The target is the molybdopterin synthase sulfur carrier subunit from Bacillaceae.

Target sequence: MIKVLLFAHLKDALGKEEVSIDAAGLTIAAVKEKLAADFKLEGLDAVMAAVNEEFADEDTVVTDGDIVAFIPPVSGG

Starting antibody Fv, with heavy and light chains each numbered sequentially: VH: EVTLKESGPALVKPTQTLTLTCTFSGFILNKPGEDLGWIRQPPGKALEWLANIDPKDEKYYNPSLKNRLTISKDTSKNQVVLTMTNMDPVDTATYYCARLLAGPIGVWGQGTMVTVSS VL: DIQMTQSPSSLSASVGDRVTITCLASEDIEVLLAWYQQKPGKAPKLLIYAAFFRHSGVPSRFSGSGSGTDYTLTISSLQPEDFATYYCQQYSKYPLTFGGGTKVEIK

In silico complex, binder last:
């Protein structure tokens, strides 16, 4: 189980600021796909990830108990 | 290790065009949410964002600088270039190259001081 | 544009003091805020992003809090290496904007 934190429009789309999912052993890319499928979230491609408060790229593997934050890109206006 | 190195003139005369180059290493500019950009800081004053460019060549500019700015990249040379026209003494500042990670600046160059004076 | 008002502009403190720096945004920035530390003659370095998260290598005495328009950087026990100027930055919307800075000086 990992805890996923959502911000701004991602939080609004989900209706929650956090969710726990069974995703230990997945890459950040796979976590994004799972969130998109499980919660019908859109626009995750450009979203930056942090794992345990450290910036993480798409290839980073998450482990049980990790806290993963998804931070949307800067809005144009 | 990610590094950013600014290069360009230390002195520019009023009305001239400033061209600054940022040479980067330790990463490839191809990931969503990772931008290169420019921040300046006049001596003793606050930081001011100028521009950034994303991997898809989308460009964002500080509107207060009224089309004085052009940002471009040459990924074959690992470079991002800022051009700023019609320089004035108020533009005297340290200019930093910056690597943005969805907005926050995770890596700063050491900065290059540009003085605008007759 | 989102204006960032940072206070105080300067403060004097002793080693071991608890220091609080405030940043006020002109509109809701939804915790999309970073804090930077800058020492004289050096580039800034990232301390906090998403209002709360410490960047890699940042000591635990640095913490961020806040929501909406009001944000705070706290140094729980000031160390000699913490005397610097601190800046907040919003990244909710372009243009990216910074606070005016807070200079933390030794008393």
């Amino acid at each position: 189980m990992i805890k996923v934190l959502l911000f701004a429009h991602l939080k609004d789309a989900l209706g929650k600021e956090e969710v726990s999912i069974d995703a230990a052993g997945l890459t950040i890319a796979a976590v994004k796909e799972k969130l998109a499928a499980d919660f019908k979230l859109e626009g995750l491609d450009a979203v930056m990830a942090a794992v345990n408060e450290e910036f993480a790229d798409e290839d980073t593997v998450v482990t049980d108990g990790d806290i993963v934050a998804f931070i949307p890109p800067v809005s144009g206006g | 290790e990610v590094t950013l190195k600014e290069s360009g003139p230390a002195l520019v005369k009023p009305t001239q065009t400033l061209t600054l180059t940022c040479t980067f290493s330790g990463f490839i500019l191809n990931k969503p949410g990772e931008d290169l950009g420019w921040i300046r800081q006049p001596p003793g004053k606050a930081l001011e964002w100028l521009a950034n460019i994303d991997p898809k060549d989308e460009k964002y500019y500080n509107p207060s600088l009224k089309n004085r700015l052009t940002i471009s990249k040459d990924t074959s040379k690992n470079q991002v270039v800022l051009t700023m026209t019609n320089m004035d003494p108020v533009d005297t500042a340290t200019y930093y190259c910056a690597r943005l990670l969805a907005g926050p600046i995770g890596v700063w160059g050491q900065g290059t001081m540009v003085t605008v004076s007759s | 544009d989102i204006q960032m008002t940072q206070s105080p502009s300067s403060l004097s403190a002793s080693v071991g003091d608890r220091v609080t720096i405030t940043c006020l945004a002109s509109e809701d920035i939804e915790v999309l805020l970073a804090w930077y530390q800058q020492k004289p003659g050096k580039a800034p370095k990232l301390l906090i992003y998403a209002a709360f998260f410490r960047h890699s290598g940042v000591p635990s005495r640095f913490s961020g809090s806040g929501s909406g328009t009001d944000y705070t950087l706290t140094i729980s026990s000031l160390q000699p290496e913490d005397f610097a100027t601190y800046y907040c930055q919003q990244y909710s919307k372009y243009p990216l904007t910074f606070g005016g800075g807070t200079k933390v000086e030794i008393k």

Every structure and binding outcome here is a computed prediction, with no measurement behind it.

The first candidate makes two swaps in the starting design, heavy G33F+A102F. Heavy G33, in CDR-H1, only grazes target A46, while heavy A102, in CDR-H3, rests against target M48. Predicted affinity is about the same, so the start remains the running best. Heavy F33 meets target A46 and P73, and heavy F102 spreads over target V47, M48, F55 and P73, though heavy P32 loses target A46. Extra contact alone does not guarantee a better prediction.

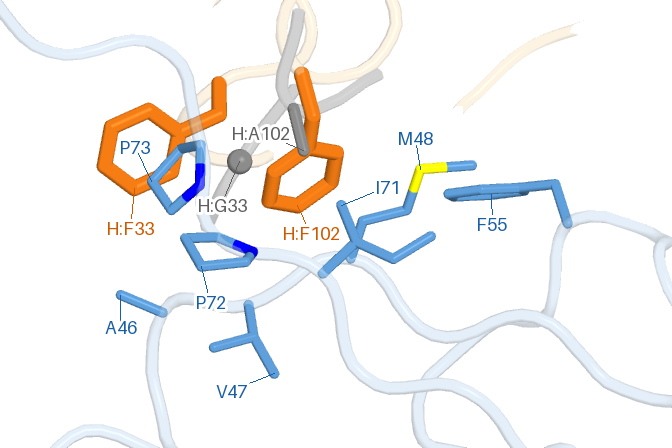
Heavy G33F+A102F near target A46, V47, M48, F55 and P73, with old side chains gray, new ones orange and target residues blue. Dashes in these pictures mark polar contacts in a single prediction; the text follows the consensus of the predictions, so the two can differ.

Heavy L101E replaces a CDR-H3 leucine that lies against target F55. Predicted binding is weaker. The model cannot place this candidate reliably, but a likely cost is trading a greasy partner of the phenyl ring for a carboxylate that prefers water.

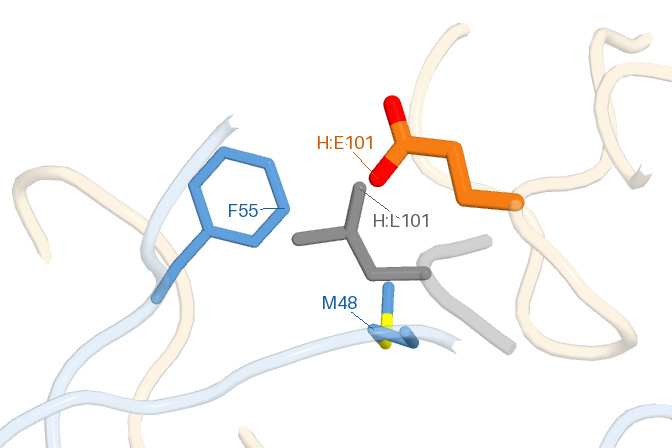
Heavy L101E beside target M48 and F55.

Next comes heavy G33E + light Y49H. The glycine sits by target A46; the tyrosine, a framework residue, covers target A50, F55 and I71 and hydrogen-bonds to the backbone of target E53 and E54. Predicted affinity falls sharply, and no dependable pose emerges. Histidine may be too short and polar to replace the tyrosine, and glutamate may suit its nonpolar surroundings poorly, but their effects cannot be separated.

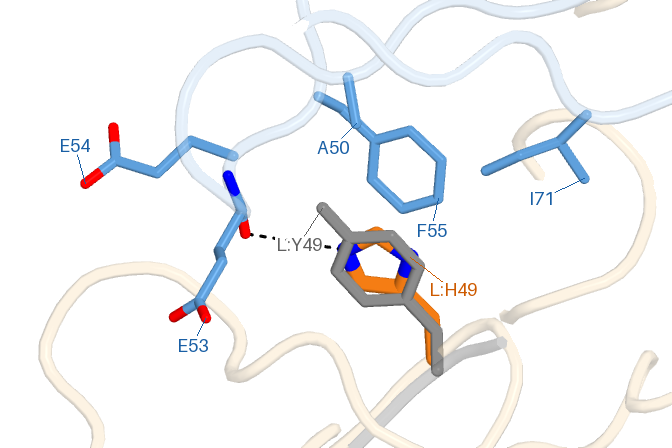
Light Y49H among target A50, E53, E54, F55 and I71.

Light S56R alters a CDR-L2 serine that just brushes target E54. The swap is predicted to be harmless, with no benefit, and is not kept. Arginine also stays at the fringe of target E54: opposite charges nearby need not form a salt bridge.

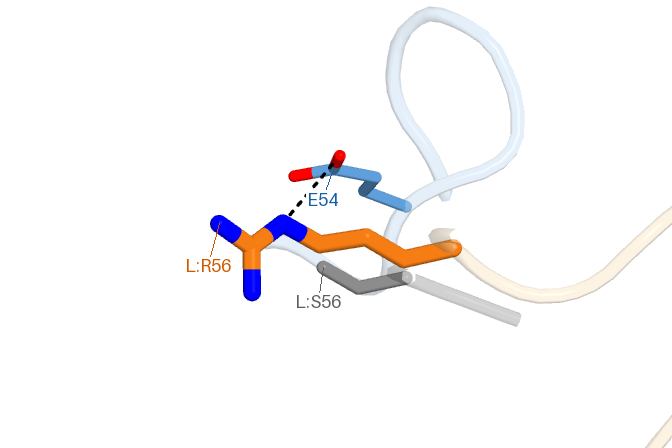
Light S56R next to target E54.

Heavy G33R changes only the glycine that skims target A46. This candidate is less likely to bind, by the model. Its placement is uncertain, though a long, charged side chain plausibly fits poorly by the nonpolar target stretch from A46 to M48.

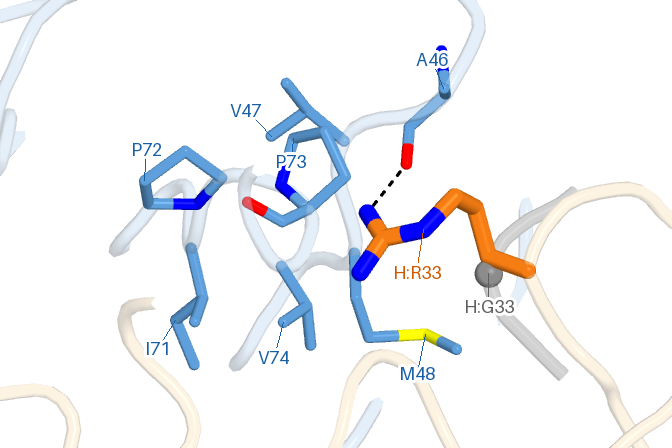
Heavy G33R with target A46, V47, M48 and P73.

Light F53E replaces a CDR-L2 ring that leans on target E53 and A69. Predicted affinity is lower. There is no trustworthy structure to inspect, but the swap probably sacrifices packing while bringing a negative charge close to target E53.

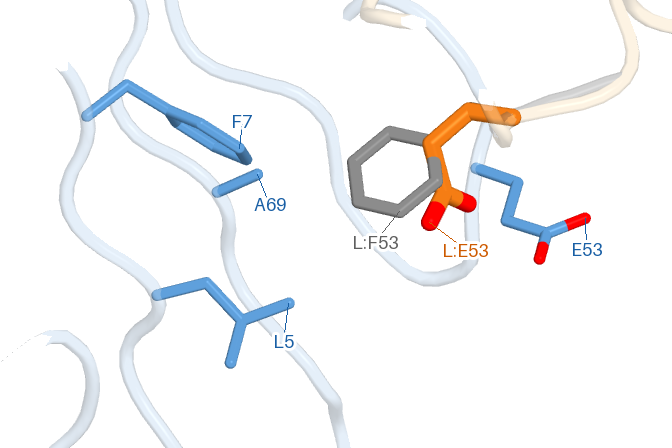
Light F53E, laid onto the running best's pose, near target L5, F7, E53 and A69.

Heavy A102V + light E30F changes the alanine against target M48 and a CDR-L1 glutamate that touches target A8, near the like charge of target D12. Predicted binding is much weaker. The model settles on no clear arrangement, so contacts cannot explain the loss or assign it to either swap.

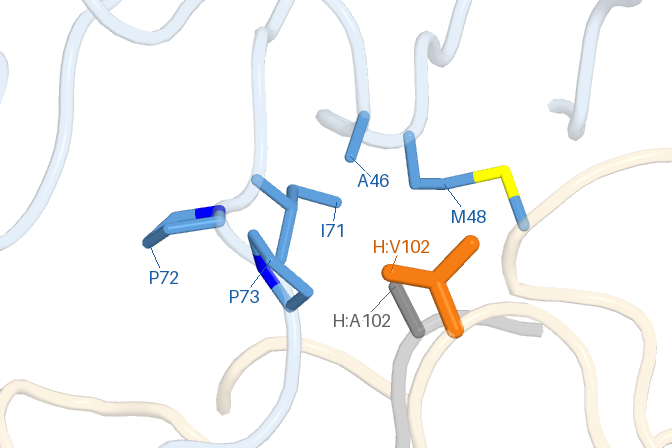
Heavy A102V near target M48, I71 and P73.

Light L96T shortens a CDR-L3 side chain that contacts target V74. Predicted affinity is essentially unchanged, and the leucine stays. Threonine makes no consistent contact with the target, which suggests that this bit of packing contributes little.

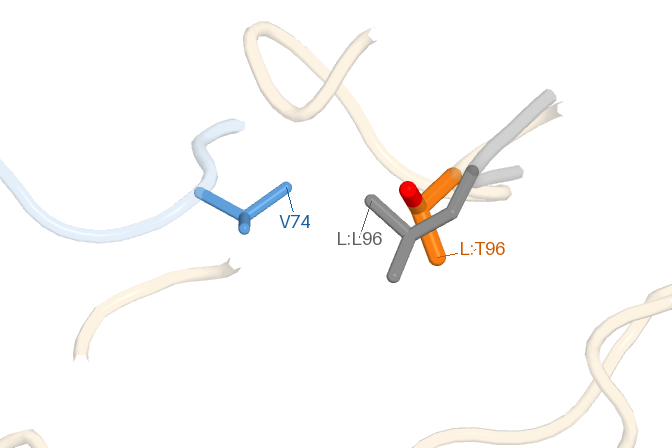
Light L96T beside target V74.

Heavy G33Y again replaces the glycine at the edge of target A46. Predicted affinity rises sharply, and this candidate becomes the running best. The tyrosine lies across target A46, V47 and M48. Elsewhere, light A50 meets target F7, and the backbone of light R54 hydrogen-bonds to target E53. A large, uncharged ring probably fills space that glycine leaves empty, without the burden of arginine's charge. Phenylalanine brings no gain in the first candidate, but it comes with a second swap there, so the hydroxyl's role remains open.

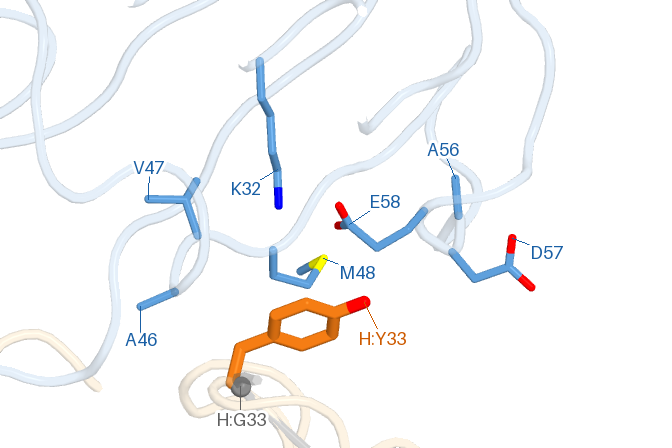
Heavy G33Y with target A46, V47, M48 and E58.

Heavy Y33H exchanges that tyrosine, with its hold on target A46, V47 and M48, for a smaller ring. The swap is predicted to be very harmful. Histidine touches target A46 and P73 but misses target V47 and M48, and light L46 and H55 both lose target F55. New contacts, including a salt bridge from heavy K31 to target D57, do not compensate. Histidine seems too small and polar for this patch.

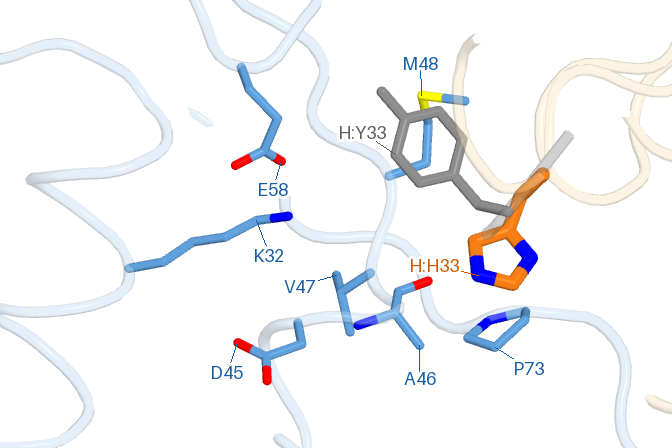
Heavy Y33H with target A46, V47, M48 and P73.

Light Y91T+S92F changes neighbors in CDR-L3. Light Y91 has only glancing contact with target I71 and V74, and light S92 shares a backbone hydrogen bond with target S75. Predicted binding is stronger, and both swaps join heavy G33Y in the running best. Locally little changes: light T91 grazes target V74, and light F92 keeps the bond. Farther away, heavy L101 gains target M48, heavy A102 gains target I71, and light E30 forms a salt bridge with target K11. The pair may let the Fv seat better, though neither swap can be credited alone.

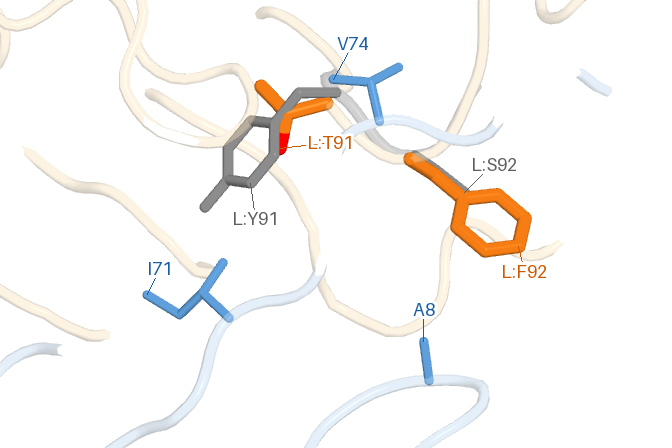
Light Y91T+S92F near target A8, I71 and V74.

Heavy Y33M+A102V replaces the tyrosine on target A46, V47 and M48 and the alanine now against target M48 and I71. Predicted affinity is far lower. Methionine reaches the same residues as tyrosine and valine adds target P73, yet heavy P32, light L46 and light A50 lose target A46, F55 and F7, respectively. A flexible chain may be a poor substitute for a flat ring, or branched valine may wedge the surfaces apart. Both candidates carrying heavy A102V fare badly, but neither isolates it.

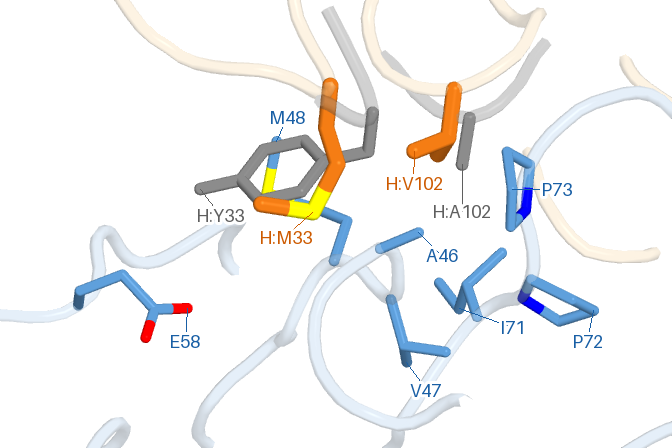
Heavy Y33M+A102V among target A46, V47, M48, I71 and P73.

Light K93Y changes a CDR-L3 lysine lying along target S75. The candidate is about as likely to bind, by the model, and is set aside. Tyrosine makes the same contact, so the position seems to tolerate quite different chemistry.

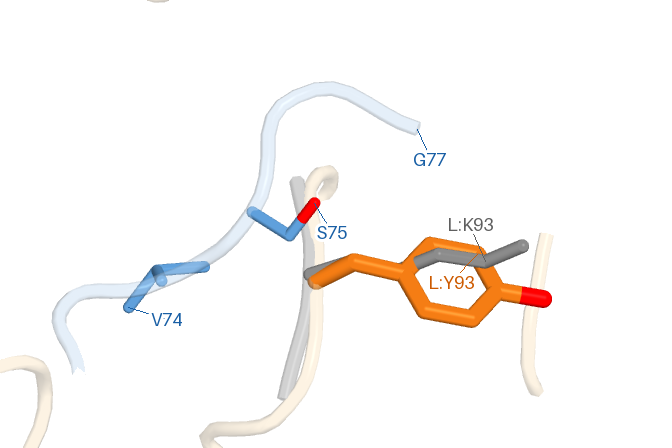
Light K93Y beside target V74, S75 and G77.

In heavy P32F + light Y94L, the outgoing CDR-H1 proline touches target A46, while the CDR-L3 tyrosine contacts target V74 and pairs its backbone with that of target S75. Predicted affinity falls. Those contacts survive, with heavy F32 adding target D45 and light L94 adding target G76, although light F53 loses target L5. The contacts offer no clear explanation; losing proline's restraint on the loop is one possibility.

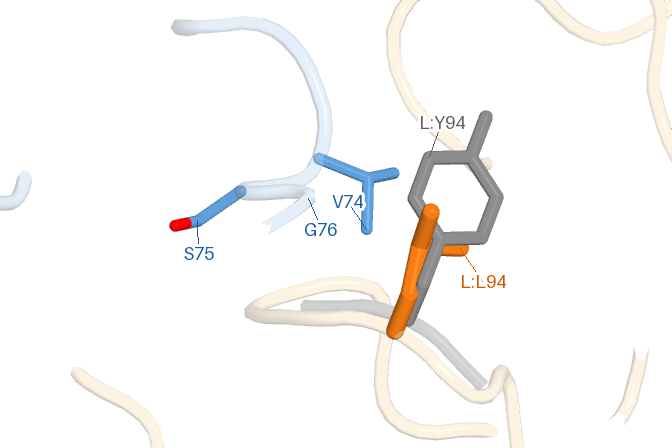
Light Y94L alongside target V74, S75 and G76.

Light Y49F+F92R takes the hydroxyl from the tyrosine that covers target A50, F55 and I71 and bonds to the backbone of target E53. It also puts a charge on the residue whose backbone pairs with target S75. Together the swaps are predicted to be harmful. Light F49 keeps the packing but loses the hydrogen bond, while light R92 keeps its backbone bond. Heavy L101 and A102 lose target M48, and the latter also loses target I71. The hydroxyl may help position the Fv, though the arginine could equally be responsible.

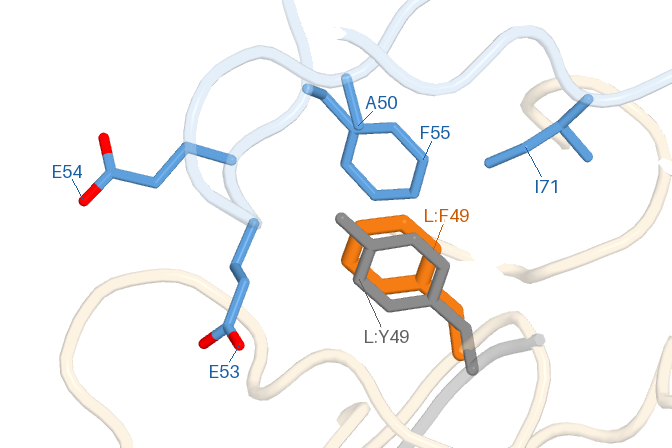
Light Y49F among target A50, E53, F55 and I71.

Light V31K+F53L replaces a CDR-L1 valine on target F7 and the CDR-L2 ring that now touches target L5, F7, E53 and A69. Predicted affinity is higher, and both swaps enter the running best. Light K31 still lies against target F7 and adds a salt bridge to target E17. Light L53 retains only target E53, while light F52 picks up target L5 and F7. Lysine probably suits its site by offering both a hydrocarbon stem and a charged tip, and leucine, unlike glutamate, keeps light position 53 nonpolar. Either swap could account for the gain.

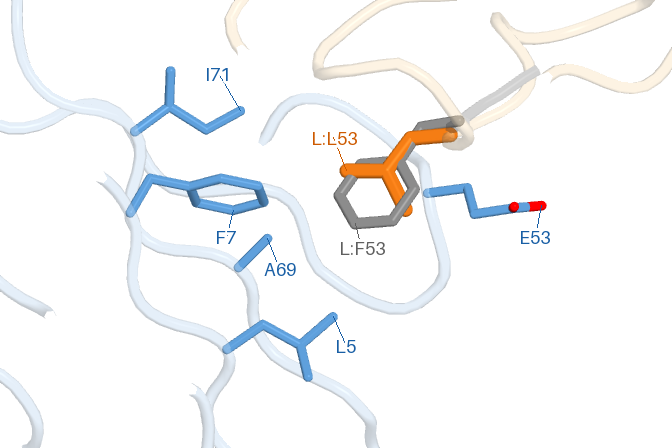
Light F53L near target L5, F7, E53 and A69.

The best design overall carries heavy G33Y and light V31K+F53L+Y91T+S92F, and its predicted binding is much stronger than that of the start.

Final sequences: VH: EVTLKESGPALVKPTQTLTLTCTFSGFILNKPYEDLGWIRQPPGKALEWLANIDPKDEKYYNPSLKNRLTISKDTSKNQVVLTMTNMDPVDTATYYCARLLAGPIGVWGQGTMVTVSS VL: DIQMTQSPSSLSASVGDRVTITCLASEDIEKLLAWYQQKPGKAPKLLIYAAFLRHSGVPSRFSGSGSGTDYTLTISSLQPEDFATYYCQQTFKYPLTFGGGTKVEIK

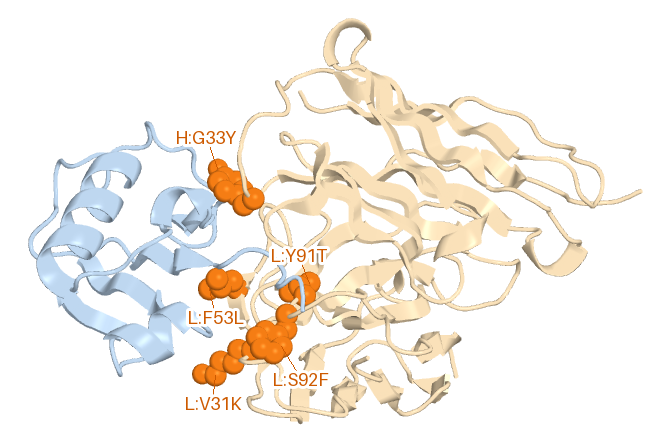
The final complex, with the target pale blue, the binder pale orange and side chains that differ from the start as orange spheres.

The predictions favor a binder that covers this target's nonpolar surface with well-fitted, uncharged side chains. The clearest preference is tyrosine at heavy 33, against target A46, V47 and M48. Leucine at heavy 101 and alanine at heavy 102 together cover target M48, F55 and I71, while tyrosine at light 49 combines ring packing with a hydrogen bond to the target backbone.

Around that core, the favored design pairs light E30 with target K11 and light K31 with target E17, keeps light 53 nonpolar, and has threonine and phenylalanine at light 91 and 92, though much of this evidence comes from paired swaps. Light 92 and 94 hold target S75 through their backbones, and light 56, 93 and 96 appear more forgiving. The predictions argue against charge or histidine at heavy 33 and against glutamate at heavy 101 or light 53. More tentatively, they discourage valine at heavy 102, giving up the tyrosine at light 49, and replacing heavy P32 and light Y94 together.